Editing a nanobody against a Rap1a immunity protein

The target is a Rap1a immunity protein domain-containing protein from Rhizobiaceae. Its binding site is mostly helical and mixes aromatic, aliphatic and charged side chains.

Target sequence: MRAGIANEILRAACAATVALPLVSEAALAERADISNHAMLGKMDPDERYPFIAGIIEGIAYHRYKAGGKDSQAMNCVYDWFYDDAKAVDQIYESFAEFPDYPPASVIDALVSRKCGKQ

Starting nanobody: QVQLVESGGGLVQPGGSLRLSCAASGFKFESYEMNWYRQVPGQGLEWVTSITPAGVKFYADSVKGRFTVSRDNPKSTVSLQMNSLKPEDTGVYYCMALPGRRPYNYHWGQGTQVTVSS

A model of the two together, with the target as the first chain:
């Protein structure tokens, strides 16, 4: 039970792909609005960058594993996000264009443009 | 020398409006996320709204639809239009500048008092 919640929180932090289940349907219903505008609007400003970085880390690691331990696919994501001074601005611009989409889906689409599809 | 100077506070009746302004100097304003916080009597510091360098806006649920944040990068100012004010909006309003990347050296203004009372 708690491992399932921890996994969902970890996936939201690392990959931001959706999935979950446990305490009550009311708790699960709280996840109904997963749009990037709604989710990021509930965070304190200084929590948003770590949240976005967590999604990036999950996407990067997923590319590594899904590609058969493909370090180049993973490193493209890291090199873009951490070394390109425009990356965070580009992410927020994409959120503004697609405000009703989940953060992970918007970030993954932008990563696919920068680093190729998985 | 970094400065953030808020203005536009005052006494207003419920249902009224105020426009706060925050003038910034001493840093690259256009690269910072700008934030409004308030200190409500008897409560802690509460986040109100954010506007990113790209112009993406976030609002606390308690102010959505009533408050509008905007920025003018050439003038290095961020503004907060507050409409339909309620007594619970009373507090000291601070602007805060947050860099979008590490290090997180926050810059805070001195605050401006907003009082909503009959």
């Amino acid at each position: 039970m708690r491992a399932g919640i921890a996994n969902e929180i970890l996936r939201a932090a690392c990959a931001a792909t959706v999935a979950l289940p446990l305490v009550s349907e009311a708790a699960l219903a709280e996840r109904a609005d997963i749009s990037n505008h709604a989710m990021l609007g509930k965070m304190d400003p200084d929590e948003r960058y770590p949240f976005i970085a967590g999604i990036i880390e999950g996407i990067a690691y997923h590319r590594y594993k899904a590609g058969g331990k493909d370090s180049q696919a993973m490193n493209c994501v890291y090199d873009w996000f951490y070394d390109d001074a425009k990356a965070v601005d580009q992410i927020y611009e994409s959120f503004a264009e697609f405000p009703d989409y989940p953060p992970a889906s918007v970030i993954d689409a932008l990563v696919s443009r920068k680093c190729g599809k998985q | 020398q970094v400065q953030l100077v808020e203005s536009g506070g005052g006494l207003v009746q419920p249902g009224g409006s105020l426009r706060l302004s925050c003038a910034a100097s001493g840093f690259k304003f256009e690269s910072y996320e700008m934030n409004w916080y308030r200190q409500v009597p008897g409560q802690g510091l509460e986040w109100v709204t954010s506007i990113t360098p790209a112009g993406v806006k976030f609002y606390a649920d308690s102010v959505k639809g009533r408050f509008t944040v905007s920025r003018d990068n050439p003038k290095s100012t961020v503004s907060l239009q507050m409409n339909s004010l309620k007594p619970e909006d009373t507090g000291v309003y601070y602007c805060m500048a947050l860099p979008g990347r590490r290090p997180y050296n926050y810059h805070w203004g001195q605050g401006t008092q907003v009082t909503v009372s009959s």

All structures and binding outcomes here are computed, not measured. Numbering runs sequentially along each chain rather than by an antibody scheme. Every edit is in the binder, and each mutant is made from, and compared with, the best design so far.

Does predicted binding go down after Phe58→His, which replaces a CDR2 ring lying against target His37, Leu40, Gly41, Arg48 and Tyr92? Yes, it goes down, and the mutant cannot be placed reliably on the target. Histidine is smaller and more polar, so it probably covers this patch less well. Phe58 stays.

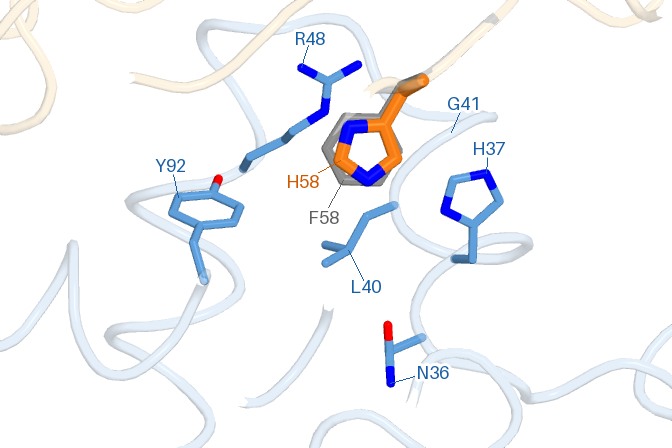
Phe58→His laid onto the earlier pose, with the old side chain gray, the new one orange, and target residues including Leu40, Arg48 and Tyr92 blue. Only one of the repeated predictions is pictured each time, with dashes for its possible hydrogen bonds; the text goes by what most predictions agree on, which may be fewer bonds.

Does predicted binding rise after Ala54→Pro in CDR2 and Tyr104→Gln in CDR3, where the old residues touch target Glu93 and Tyr49 respectively? Yes, it rises. Pro54 meets target Asp89 as well as Glu93, while Gln104 has no lasting contact. Proline may add surface and stiffen the loop, but neither edit can be credited alone. Both are carried forward.

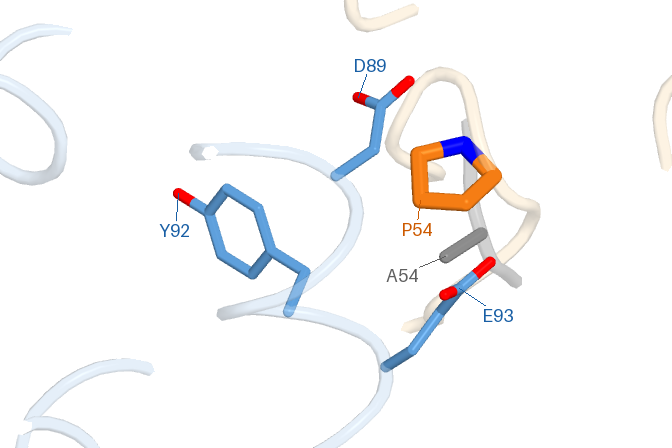
Ala54→Pro beside target Asp89, Tyr92 and Glu93.

Binder Phe58 now rests on target Leu40, Arg48 and Tyr92. If we introduce Phe58→Tyr, should we expect improvement? Yes, stronger binding is expected. Tyrosine keeps those neighbours and also reaches target His37 and Gly41. It preserves the flat ring, and its hydroxyl may suit the partly polar surroundings, though no hydrogen bond is evident. Tyr58 is kept.

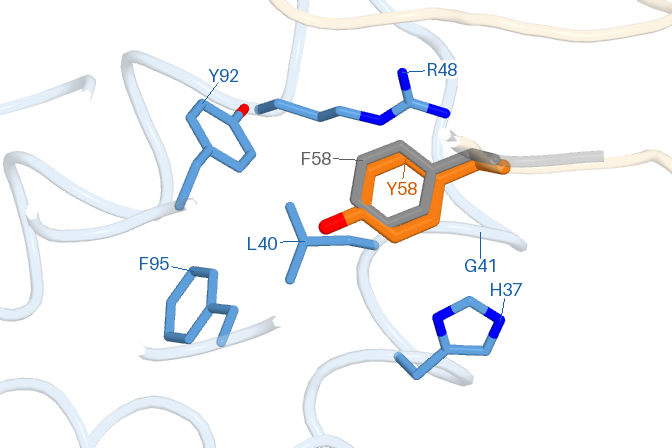
Phe58→Tyr among target His37, Leu40, Gly41, Arg48 and Tyr92.

Does modelled binding drop after Gly100→Gln, at a CDR3 position that only grazes target Tyr49 and Val88? No, it climbs sharply instead. Gln100 settles against target Val88. Binder Arg101 gains contact with target Tyr49 and trades a hydrogen bond to the backbone of Tyr82 for one to that of Phe81. At target Asp46, binder Pro103 comes into contact while Tyr106 lets go, losing its hydrogen bond. Replacing flexible glycine probably favors a better-fitting loop shape. Gln100 is carried forward.

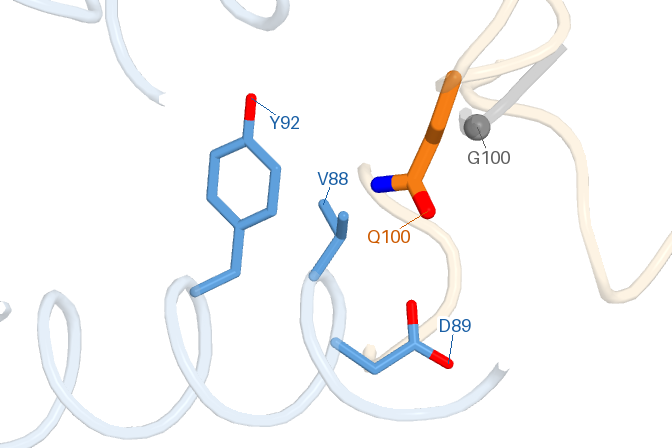
Gly100→Gln near target Val88, Asp89 and Tyr92.

Does computed binding rise after Pro54→Glu, where proline sits against target Asp89 and Glu93? No, it falls steeply. Glutamate touches target Tyr92 and Glu93 but brings its negative charge close to Asp89. Among other shifts, binder Val56 and Tyr58 lose target Tyr92. Repulsion from the acidic patch is a likely cause, perhaps with lost rigidity. Pro54 stays.

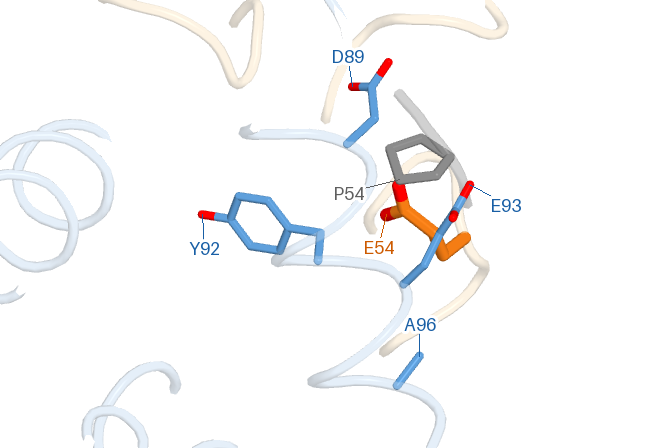
Pro54→Glu beside target Asp89, Tyr92 and Glu93.

In CDR3, Pro103 touches target Asp46 and Asn105 has no regular partner. Should we expect Pro103→Thr with Asn105→Asp to improve the binder? No, expect a large decline. Neither new residue holds on to the target, and binder Trp47 loses target Gly41. A looser loop or the added negative charge could be responsible, but the contacts do not settle it. Both edits are dropped.

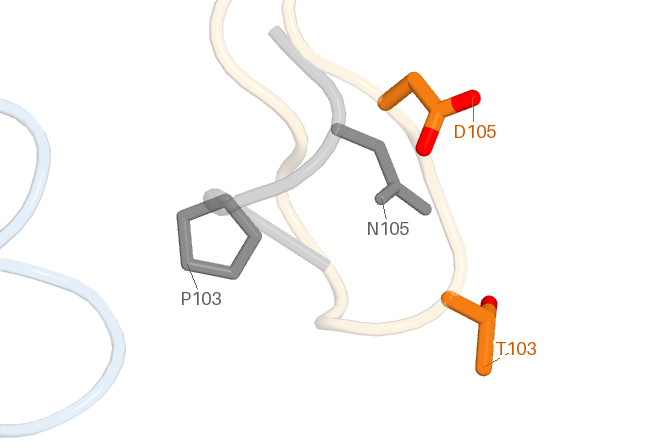
Pro103→Thr and Asn105→Asp, with the old binder laid onto the new pose and no target residue near enough to draw.

Does predicted binding go down after Tyr58→Asn, given that tyrosine spans target His37, Leu40, Gly41, Arg48 and Tyr92? Yes, by a wide margin, and no dependable bound arrangement emerges. A short polar amide probably cannot replace the broad face of the ring. Tyr58 stays.

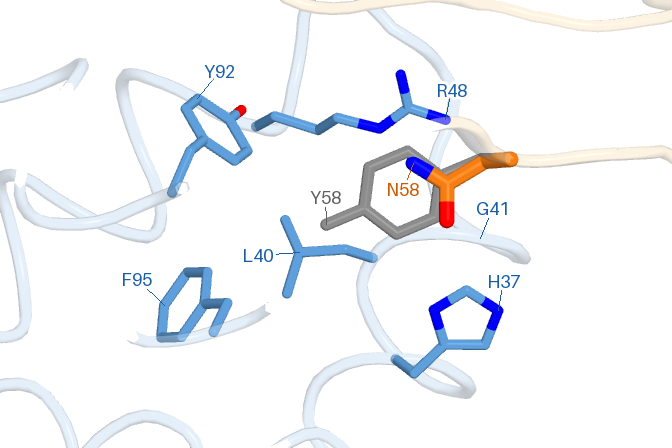
Tyr58→Asn laid onto the earlier pose, among target His37, Leu40, Arg48 and Tyr92.

Does modelled binding rise after Asn35→Gly, which removes a CDR1 side chain resting on target Pro45? No, it falls heavily, and the nanobody's placement becomes uncertain. Glycine may leave a gap beside the target's proline or loosen the nanobody's own structure. Asn35 is retained.

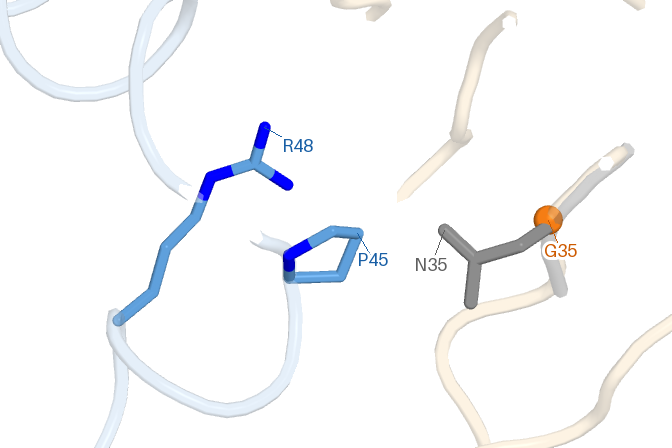
Asn35→Gly near target Pro45 and Arg48.

If we introduce Gln100→Arg, where glutamine leans on target Val88, should we expect a better binder? No, expect a decline. Arginine lies against target Asp89 and forms a salt bridge with it, but leaves Val88. Charged groups must shed water to pair, so the bridge may not repay the lost packing. Gln100 stays.

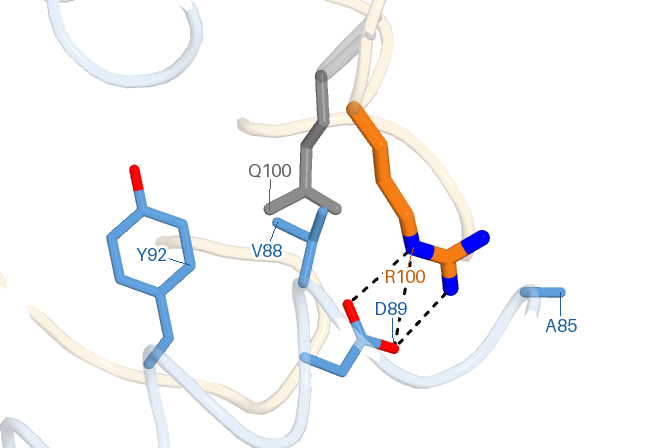
Gln100→Arg beside target Val88, Asp89 and Tyr92.

In CDR2, Pro53 just brushes target Asp89, while Pro54 contacts Asp89 and Glu93. Does predicted binding weaken after Pro53→Tyr with Pro54→Arg? Yes, greatly, and the complex has no trustworthy geometry. Although arginine complements these acids in charge, exchanging both prolines for bulky residues may distort the loop. The effects cannot be separated, and neither edit is kept.

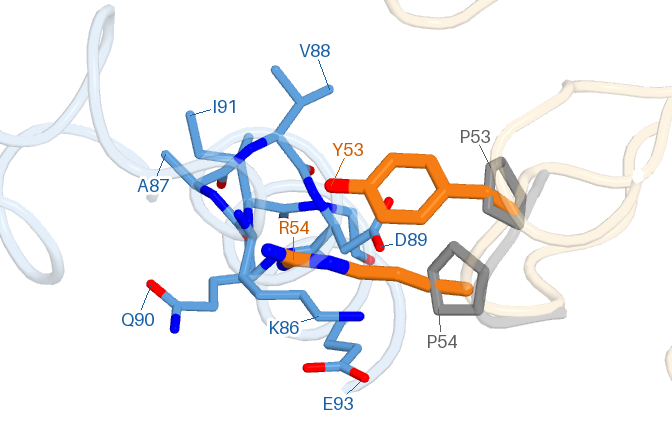
Pro53→Tyr and Pro54→Arg laid onto the earlier pose, near target Asp89, Tyr92 and Glu93.

Binder Val56 in CDR2 touches target Tyr92 and Ala96, while binder Arg101 lies on target Tyr49 and hydrogen bonds to the backbone of Phe81 and Asp84. Does computed binding rise after Val56→Ile with Arg101→Asn? No, it falls sharply. Ile56 keeps valine's partners, but Asn101 only skims target Tyr49, Ala85 and Val88, and other CDR3 contacts shift. Asparagine is probably too short to reach the backbone, though isoleucine may also cost something. Both are discarded.

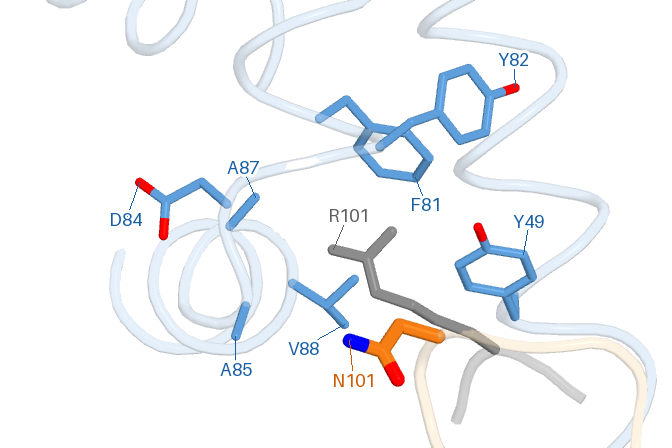
Arg101→Asn near target Tyr49, Phe81, Asp84 and Val88.

Should we expect improvement from Tyr58→Trp with Arg101→Val, replacing the ring on the target's Leu40 and Arg48 patch and the arginine at target Tyr49, Phe81 and Asp84? No, expect a large decline. Trp58 keeps tyrosine's partners and hydrogen bonds to the backbone of target His37, while Val101 touches only target Val88. Binder Trp47, Pro54 and Val56 lose target Gly41, Asp89 and Tyr92 respectively, although CDR3 gains contacts elsewhere. The larger ring and the loss of arginine's bonds may both contribute. Neither edit is kept.

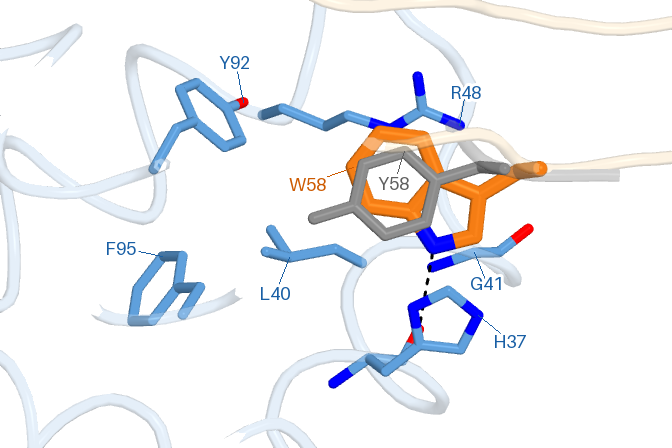
Tyr58→Trp among target His37, Leu40, Arg48 and Tyr92.

Does predicted binding go down after Arg102→Gln with Tyr106→Lys, at CDR3 positions that currently have no stable hold on the target? No, it goes up instead. Gln102 remains unengaged, while Lys106 forms a salt bridge with target Asp46. A charge pair gained without giving up other contacts is a plausible reason, though neither edit is tested alone. Both join the best design so far.

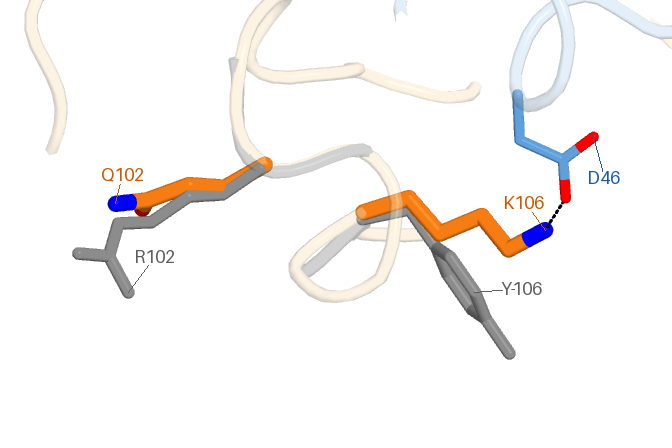
Tyr106→Lys and Arg102→Gln, shown with target Asp46.

Does modelled binding rise after Pro54→Lys with Arg101→Trp, replacing the proline at target Asp89 and Glu93 and the arginine at target Tyr49, Phe81 and Asp84? No, it falls a long way. Lys54 touches the same acids without forming a salt bridge. Trp101 rests on target Tyr49 and Ala85 but lacks the backbone hydrogen bonds. Losing those bonds and losing proline's stiffness could each matter. Both edits are dropped.

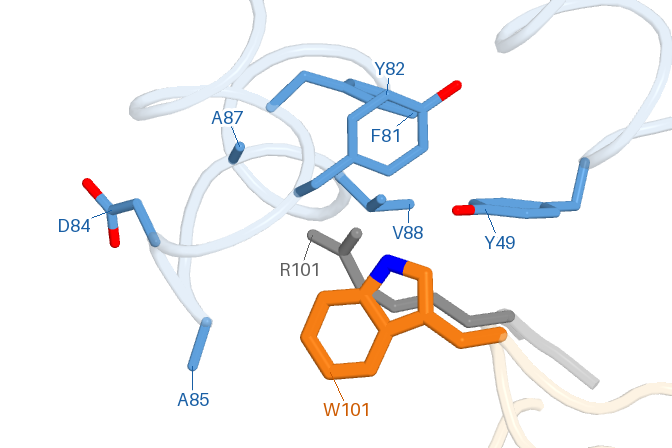
Arg101→Trp near target Tyr49, Phe81, Asp84 and Ala85.

If we introduce Tyr58→Arg, removing the ring from target His37, Leu40, Gly41, Arg48 and Tyr92, should the binder improve? No, expect a steep decline. Arginine packs only against target Leu40 and puts its positive charge near Arg48, while binder Val56 shifts from target Tyr92 to Glu93. Lost packing and repulsion probably combine. Tyr58 stays.

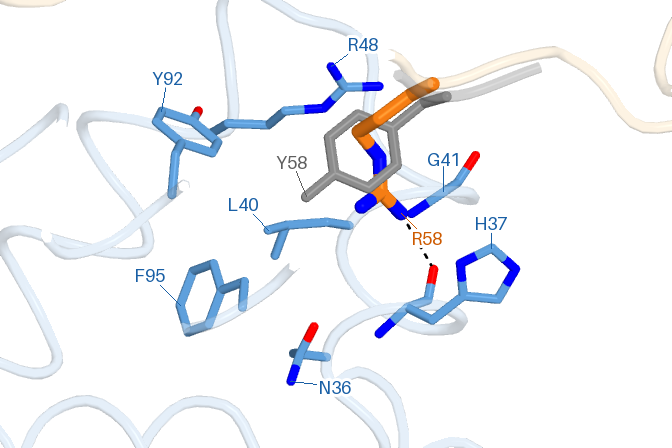
Tyr58→Arg among target Leu40, Arg48 and Tyr92.

Does predicted binding drop after Arg101→Val alone, removing the side chain that meets target Tyr49 and the backbone of Phe81 and Asp84? Yes, it drops. Valine still touches target Tyr49 but cannot make those backbone bonds, and a new hydrogen bond from binder Gln100 to target Asp89 apparently does not compensate. The milder loss here suggests that Trp58 adds a cost in the earlier pairing, although the parent designs differ. Arg101 stays.

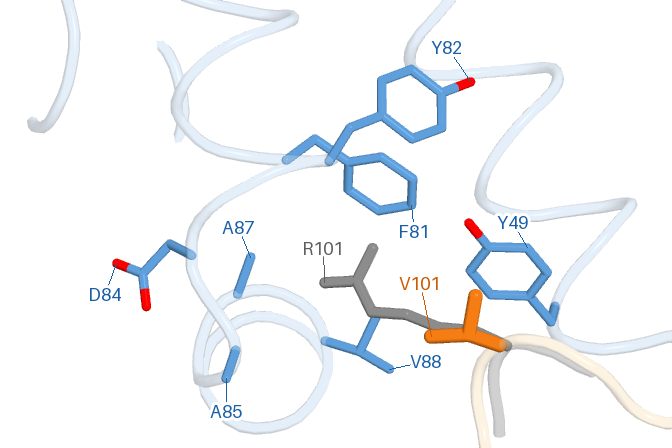
Arg101→Val beside target Tyr49, Phe81 and Asp84.

Does computed binding rise after Lys57→Tyr, at a CDR2 position grazing target His37, together with Arg101→Thr, at the position meeting target Tyr49, Phe81 and Asp84? No, it falls. Tyr57 likewise only brushes target His37, and Thr101 keeps target Tyr49 but no backbone bonds. Threonine is polar yet probably too short, though its effect is not isolated. Neither edit is kept.

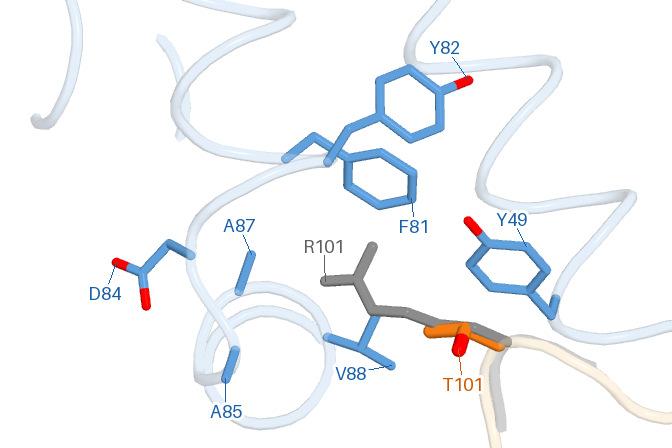
Arg101→Thr beside target Tyr49, Phe81 and Asp84.

The best design overall carries Ala54→Pro, Phe58→Tyr, Gly100→Gln, Arg102→Gln, Tyr104→Gln and Tyr106→Lys. It is predicted to bind far better than the starting nanobody, with a confidently modelled interface.

Final sequence: QVQLVESGGGLVQPGGSLRLSCAASGFKFESYEMNWYRQVPGQGLEWVTSITPPGVKYYADSVKGRFTVSRDNPKSTVSLQMNSLKPEDTGVYYCMALPQRQPQNKHWGQGTQVTVSS

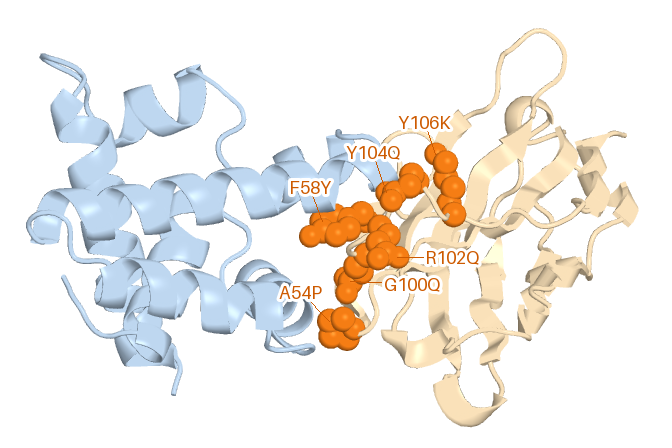
The final complex, with the target pale blue, the binder pale orange and side chains that differ from the start as orange spheres.

In CDR2, the predictions favor tyrosine at position 58, ahead of phenylalanine, to cover the target patch from His37 and Leu40 to Arg48 and Tyr92. Beside it, binder Thr52 and Val56 meet target Tyr92, and a compact proline at 54 faces target Asp89 and Glu93. Binder Asn35, Tyr37, Trp47 and Leu98 surround target Pro45, while binder Glu33 and Ser50 offer target Arg48 a salt bridge and a hydrogen bond. Of the binder residues in these last groups, only Asn35 is tested.

In CDR3, the predictions favor glutamine at 100 against target Val88 and a long hydrogen bond donor, arginine, at 101 to reach the target backbone at Phe81 and Asp84. Proline at 103 and lysine at 106 appear to suit target Asp46, though that evidence comes from paired edits. The predictions argue against like charges at binder 54 and 58, smaller polar residues at 58, glycine at 35, and giving up existing packing for a salt bridge at 100.